Fitting a nanobody to the NYN domain of ZC3H12B

The surface this nanobody covers is mostly loops, crowded with charged side chains. One loop sets a lysine beside two glutamates, another mixes charges with prolines, and a third is rich in arginine. Helices add a methionine and a tryptophan. This patch belongs to the RNase NYN domain of human ZC3H12B, a probable ribonuclease.

Target sequence: LRPVVIDGSNVAMSHGNKEEFSCRGIQLAVDWFLDKGHKDITVFVPAWRKEQSRPDAPITDQDILRKLEKEKILVFTPSRRVQGRRVVCYDDRFIVKLAFDSDGIIVSNDNYRDLQVEKPEWKKFIEERLLMYSFVNDKFMPPDDPLGRHGPSLEN

Starting nanobody: QVQLQESGGGLVQPGSSLRLSCAASGFDFDDYRMHWVRQAPGKGPEWVSSISWGSKYINYATSVKGRFSISRDNPSKTLYLQMNSLRPEDSAVYYCAATSIYSPVYDRLDFDYRGQGTQVTVSS

Here is the predicted structure of the unmutated complex.
Amino acid sequence: LRPVVIDGSNVAMSHGNKEEFSCRGIQLAVDWFLDKGHKDITVFVPAWRKEQSRPDAPITDQDILRKLEKEKILVFTPSRRVQGRRVVCYDDRFIVKLAFDSDGIIVSNDNYRDLQVEKPEWKKFIEERLLMYSFVNDKFMPPDDPLGRHGPSLEN
Amino acid sequence: QVQLQESGGGLVQPGSSLRLSCAASGFDFDDYRMHWVRQAPGKGPEWVSSISWGSKYINYATSVKGRFSISRDNPSKTLYLQMNSLRPEDSAVYYCAATSIYSPVYDRLDFDYRGQGTQVTVSS
Repeated sequence: LRPVVIDGSNVAMSHGNKEEFSCRGIQLAVDWFLDKGHKDITVFVPAWRKEQSRPDAPITDQDILRKLEKEKILVFTPSRRVQGRRVVCYDDRFIVKLAFDSDGIIVSNDNYRDLQVEKPEWKKFIEERLLMYSFVNDKFMPPDDPLGRHGPSLEN
Repeated sequence: QVQLQESGGGLVQPGSSLRLSCAASGFDFDDYRMHWVRQAPGKGPEWVSSISWGSKYINYATSVKGRFSISRDNPSKTLYLQMNSLRPEDSAVYYCAATSIYSPVYDRLDFDYRGQGTQVTVSS
């Protein structure tokens, strides 16, 4: 089975309907891959998501992040303050780089267009290894196509 | 090119209503929280209201709560501010602003994008 690299922000915001960062969505995605027998699962989440929930940045079930970090599944990514006040998160780069270097798959509904333009060697990789998904309530639903016609094959 | 273009300002009497609009382009509107900010002459900027993509989370400054109503129309990529019971102290340039749902918000006035503003003047 290929290594699985999960875009934690994309999955959490998708489960939260782009209204909130729903950490339960991350747990549901991880559990889906664990139930399929995957052993090499890495979730990236920006470190600032450890901060207390705010009305303009709501987060739910936040304790899940620390739980998954202790299980060695989730890795917090650093962020860099740019122009004095704004924080730029680098989690997209960590996601794509790890998946590329490990011959893995990327779980996200983001196609990482900026990174495809910046690094042409990543363009083909993203096009072939991006696993998109849907949530129906609490059901994580990646494509079920064993031939990989609508997404990457999970098997090597 | 990102653009936020406000409109609907003007000169009105106290107690009047105005509806501001902000047309957005050049970015994925669905990935942004939207805000109204105002700035009166000789004063610093003041946050007025914010709205999430699906309008589940709406917040107002205490000074405008109950009088102002924020809304957004996602298909037309337009943000609105309905301002009722206007007072002279509401006189300001009103700015439309946007922050990414994926970016931290450490300062309520720290936006990814801000428009050029529309003038609202409330005077008898």

The structures and the effect of every mutation are inferred from computer predictions, with nothing measured. Residues are numbered sequentially along each chain, without an antibody numbering scheme. Each round mutates the incumbent, the best design so far.

Problem: Does binding survive intact when the binder's serine 52, in CDR2, is changed to leucine?

Solution: Yes, it is predicted to stay intact. Ser52 hydrogen bonds to target Glu19, whereas leucine rests against Glu19 and Pro58. Nearby, binder Trp53 gains contact with target Lys18, and binder Lys56 loses its salt bridge to Glu20. New packing may offset the lost polar bonds. The starting design remains the incumbent.

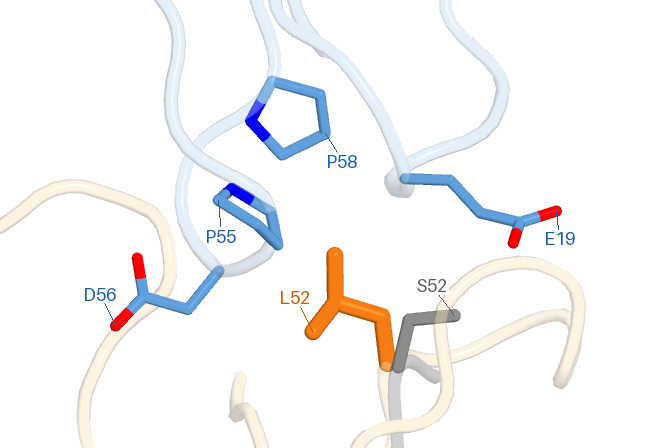
Serine 52 to leucine, with the old side chain gray, the new one orange, and target Glu19, Pro55, Asp56 and Pro58 blue. The close-ups each come from a single predicted structure, whose polar contacts are dashed; the text follows the consensus of the predictions, so the two can differ.

Problem: Could you tell me whether serine 52 to arginine improves the binder's affinity?

Solution: No, predicted affinity drops. Arginine gives up the hydrogen bond to target Glu19 and reaches the backbone of target Pro55 and Asp56, while binder Lys56 stops packing against Glu19. Leucine loses the same bond harmlessly, so arginine's length or charge is the likelier trouble. The mutation is discarded.

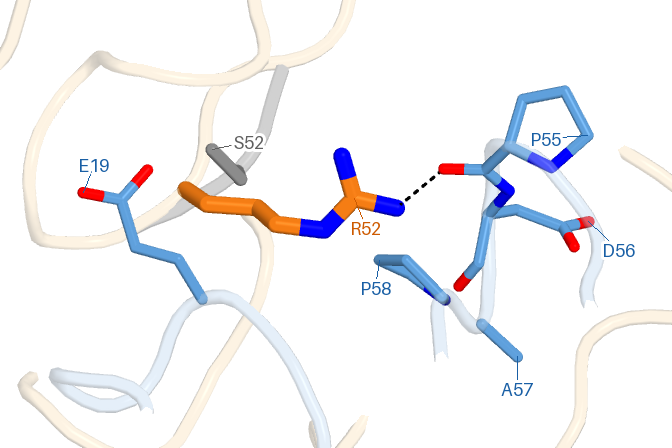
Serine 52 to arginine, beside target Glu19 and the stretch from Pro55 to Pro58.

Problem: Would changing the binder's arginine 108 to glutamate, in CDR3, make binding weaker or stronger?

Solution: Probably neither, as the predictions are roughly equal. Neither side chain holds a consistent contact with the target here, which may be why reversing the charge matters so little. Binder Asp107 picks up a salt bridge to target Arg85, but the incumbent stays.

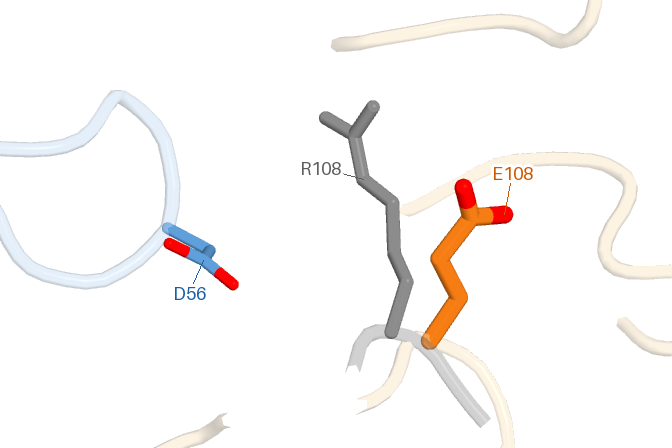
Arginine 108 to glutamate, shown with target Asp56.

Problem: Does lysine 56 to arginine, in the binder's CDR2, improve, impair or maintain binding?

Solution: It is predicted to impair binding. Both residues lie against target Glu19 and hydrogen bond to it through their backbone. Arginine lacks lysine's salt bridge to target Glu20, but contacts appear elsewhere, including one from binder Arg33 to the Glu19 backbone. These exchanges do not clearly explain the decline. Lysine stays.

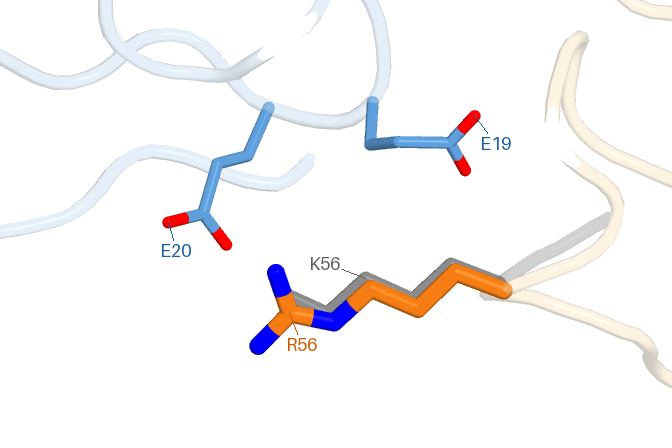
Lysine 56 to arginine, beside target Glu19 and Glu20.

Problem: What does glycine 54 to arginine, also in the binder's CDR2, do to affinity?

Solution: Computed affinity increases. Glycine offers only a backbone hydrogen bond to target Glu19. Arginine keeps it and lays a side chain against target Asn17 and Glu19. Binder Asp30 and Trp53 also settle against target Lys18, and the Trp53 backbone bonds to Glu19. A closer fit around this loop plausibly explains the gain, and the variant becomes the incumbent.

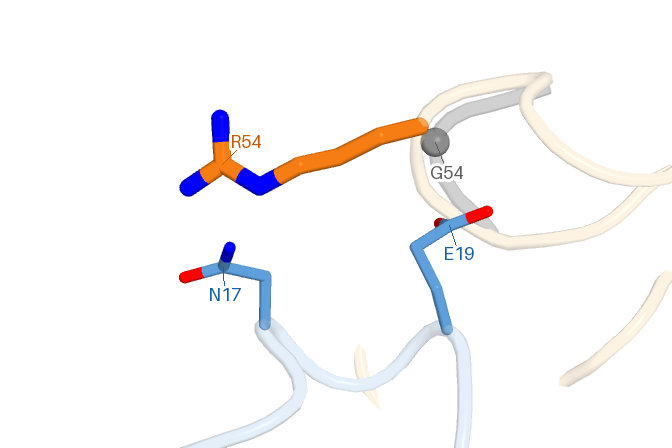
Glycine 54 to arginine, beside target Asn17 and Glu19.

Problem: Does binding hold up after tryptophan 53 to tyrosine, next door in the binder?

Solution: Yes, it holds in the prediction. Tyrosine reproduces both the packing against target Lys18 and the backbone hydrogen bond to Glu19, although binder Asp30 loses its hold on Lys18. Either aromatic ring seems an adequate partner for the lysine's hydrocarbon stem. The incumbent keeps tryptophan.

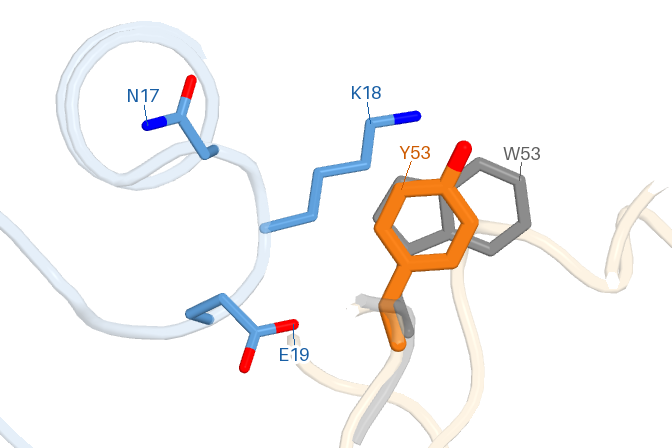
Tryptophan 53 to tyrosine, with target Asn17, Lys18 and Glu19.

Problem: Does tyrosine 106 to tryptophan, in the binder's CDR3, improve affinity?

Solution: Yes, modelled affinity improves. Tyrosine hydrogen bonds to target Glu51 and touches Glu51, Arg81 and Val87. Tryptophan, also a hydrogen bond donor, keeps that bond and lies against target Trp48 and Arg81, while binder Ser103 meets target Arg86. The loop may sit more comfortably this way, though the contacts cannot show that the larger ring is itself responsible. Trp106 joins Arg54 in the incumbent.

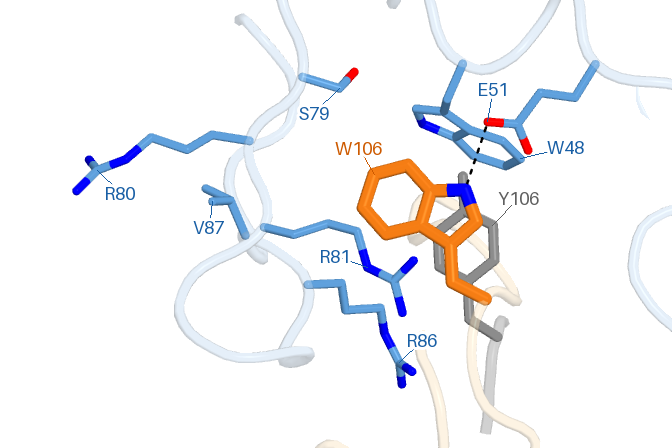
Tyrosine 106 to tryptophan, among target residues including Trp48, Glu51, Arg81 and Val87.

Problem: Would the binder hold the target more weakly or more strongly with proline 104 changed to glutamine in CDR3?

Solution: Far more weakly, the prediction says. Proline sits against target Trp48 and Arg86. Glutamine touches target Pro46, Trp48 and Cys89 and hydrogen bonds to Trp48 and Asp91. Across the interface, however, binder Asp30 loses its salt bridge to Lys18, and Trp53 its backbone bond to Glu19. Proline's rigid ring may shape CDR3 so that the other loops land well, a job that new local contacts cannot replace. Proline stays.

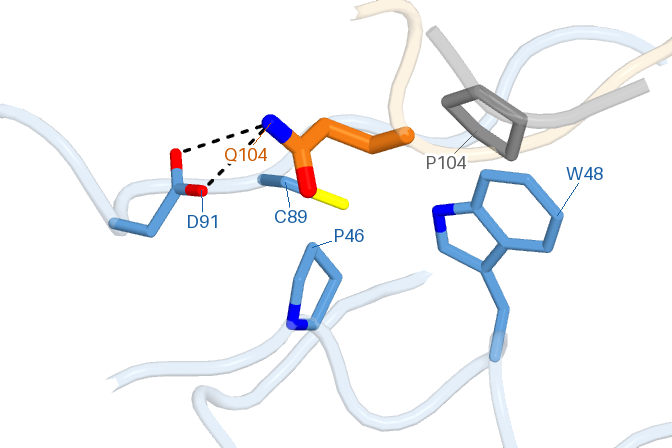
Proline 104 to glutamine, with the old binder laid onto the new pose beside target Pro46, Trp48, Cys89 and Asp91.

Problem: Is the binder's tryptophan 53 to asparagine likely to improve, impair or maintain binding?

Solution: It is expected to impair binding. Asparagine bonds to the backbone of target Lys18 but no longer packs against that residue, and hydrogen bonds to target Glu19 disappear from binder positions 52, 53 and 54. Since tyrosine is tolerated, a large ring probably helps seat this part of CDR2. The incumbent is unchanged.

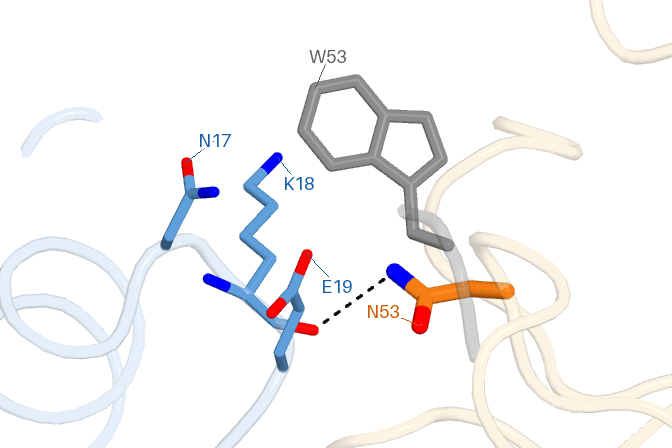
Tryptophan 53 to asparagine, with target Asn17, Lys18 and Glu19.

Problem: How does tryptophan 106 to glutamate affect the binder's affinity?

Solution: Predicted affinity decreases. Glutamate forms a salt bridge with target Arg81 and a backbone hydrogen bond with Gly84, but leaves Trp48 and puts a negative charge near target Glu51, where tryptophan donates a hydrogen bond. Repulsion is a plausible cause, even with arginines close by. Trp106 is retained.

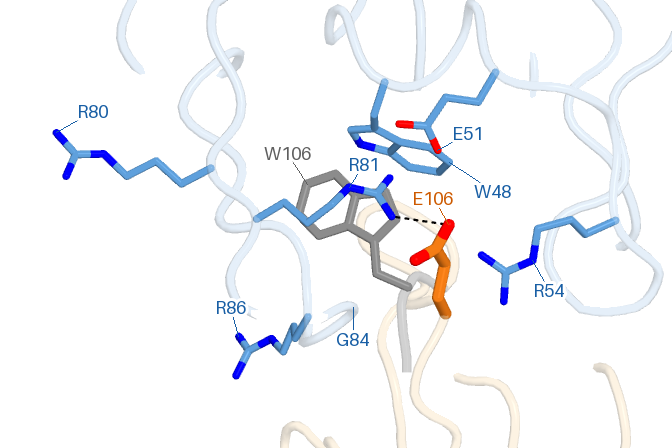
Tryptophan 106 to glutamate, among target residues including Trp48, Glu51, Arg81 and Gly84.

Problem: Does binding survive changing the binder's arginine 54 to leucine?

Solution: Yes, and it is predicted to improve slightly. Leucine preserves the backbone hydrogen bond and packing with target Glu19, and binder Trp106 gains contact with target Arg80. This suggests that arginine's advantage over glycine comes from having a side chain to pack, with no need for positive charge. The incumbent now carries Leu54 and Trp106.

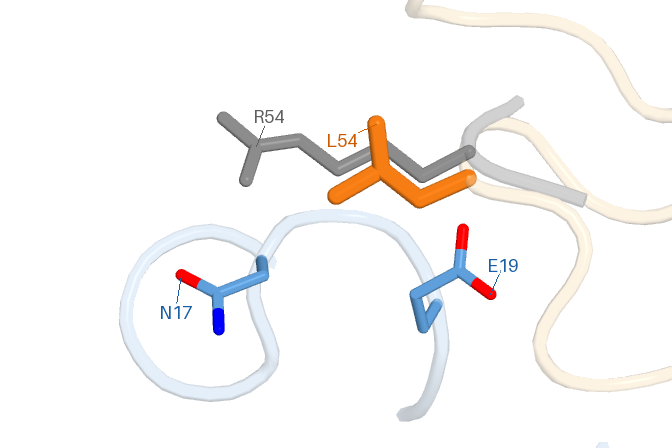
Arginine 54 to leucine, beside target Asn17 and Glu19.

Problem: Can you tell me whether lysine 56 to histidine raises the binder's affinity?

Solution: No, computed affinity is steady. Histidine keeps the backbone bond and packing with target Glu19 and drops the salt bridge to Glu20. That bridge looks dispensable in this design, so its loss alone is a poor explanation for the earlier result with arginine. The incumbent keeps lysine.

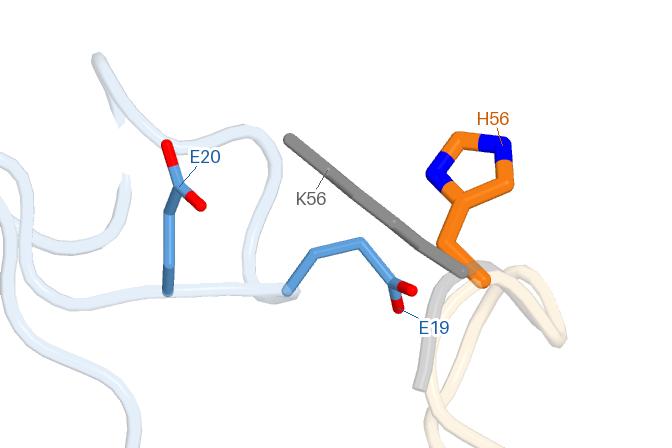
Lysine 56 to histidine, beside target Glu19 and Glu20.

Problem: Would serine 55 to arginine, in the binder's CDR2, give weaker or stronger binding than the incumbent?

Solution: Probably neither, since the two are modelled as about equal. Both side chains only graze target Glu19, so the added positive charge finds no firm partner. Some CDR3 contacts with the target's arginine-rich loop rearrange, and the mutation is not carried forward.

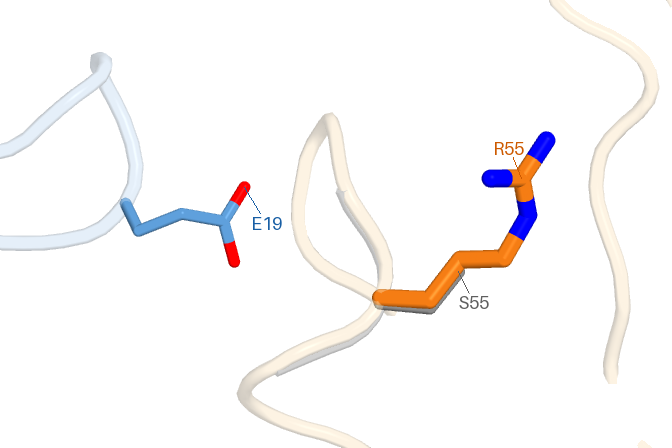
Serine 55 to arginine, shown with target Glu19.

Problem: Should we expect the binder's tryptophan 106 to alanine to improve, impair or maintain binding?

Solution: It is predicted to maintain binding. Alanine gives up the hydrogen bond to target Glu51 and the packing against Trp48, Ser79, Arg80 and Arg81. Its backbone instead bonds to target Arg54, while binder Pro104 meets Ala57 and binder Asp110 forms a salt bridge with Arg85. CDR3 appears able to compensate, so bulk alone cannot explain tryptophan's advantage over tyrosine. The incumbent stands.

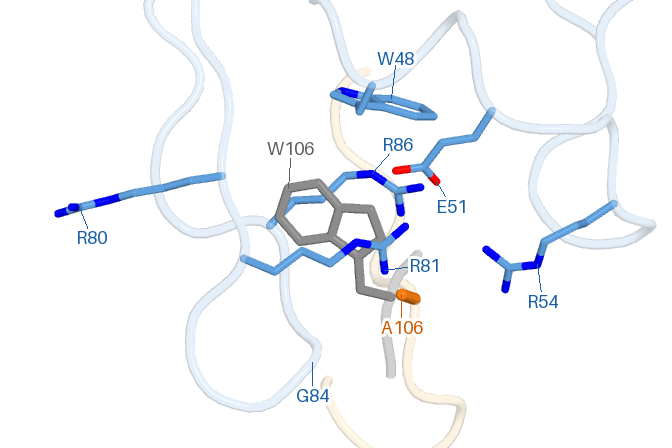
Tryptophan 106 to alanine, among target residues including Trp48, Glu51, Arg54 and Arg81.

Problem: What is the effect on affinity of aspartate 31 to tryptophan, in the binder's CDR1?

Solution: Predicted affinity falls sharply. Aspartate forms a salt bridge with target Lys18, whereas tryptophan only leans on it. Binder Asp30 also stops packing against Lys18, and binder Arg108 loses the salt bridge it has by now formed with target Asp56, ending up near the like-charged target Arg54. Lost charge pairing and added bulk may both contribute. Aspartate stays.

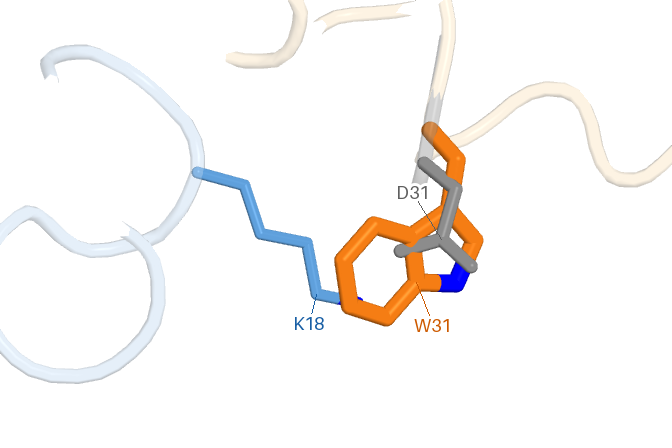
Aspartate 31 to tryptophan, beside target Lys18.

The best design overall differs from the start by glycine 54 to leucine and tyrosine 106 to tryptophan. It is predicted to bind far better than the starting nanobody, and its interface is modelled with confidence.

Final sequence: QVQLQESGGGLVQPGSSLRLSCAASGFDFDDYRMHWVRQAPGKGPEWVSSISWLSKYINYATSVKGRFSISRDNPSKTLYLQMNSLRPEDSAVYYCAATSIYSPVWDRLDFDYRGQGTQVTVSS

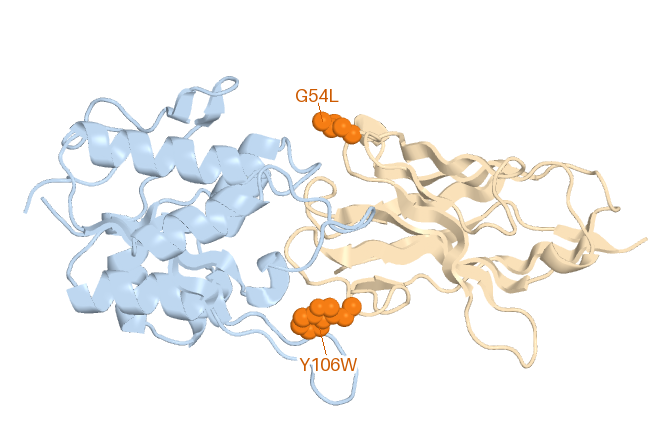
The final complex, with the target pale blue, the binder pale orange, and the changed side chains, Leu54 and Trp106, as orange spheres.

The predictions favor a binder that wraps the target's Lys18 and Glu19. On the binder, that means a small acidic residue at 31 to pair with the lysine, an aromatic ring at 53 to lie against it, and a side chain such as leucine at 54 to cover the glutamate, which also accepts hydrogen bonds from the CDR2 backbone. Position 52 tolerates serine or leucine, and 56 lysine or histidine.

In CDR3, the predictions favor proline at 104 against target Trp48, and tryptophan at 106, although alanine does about as well. Binder Ile101 and Tyr102 cover target Met13, and binder Asp110 and Asp112 pair with target Arg86, but no round tests those positions. The changes to avoid, judging by the predictions, are above all tryptophan at 31 and glutamine at 104, followed by arginine at 52 or 56, asparagine at 53, and a negative charge at 106 beside target Glu51.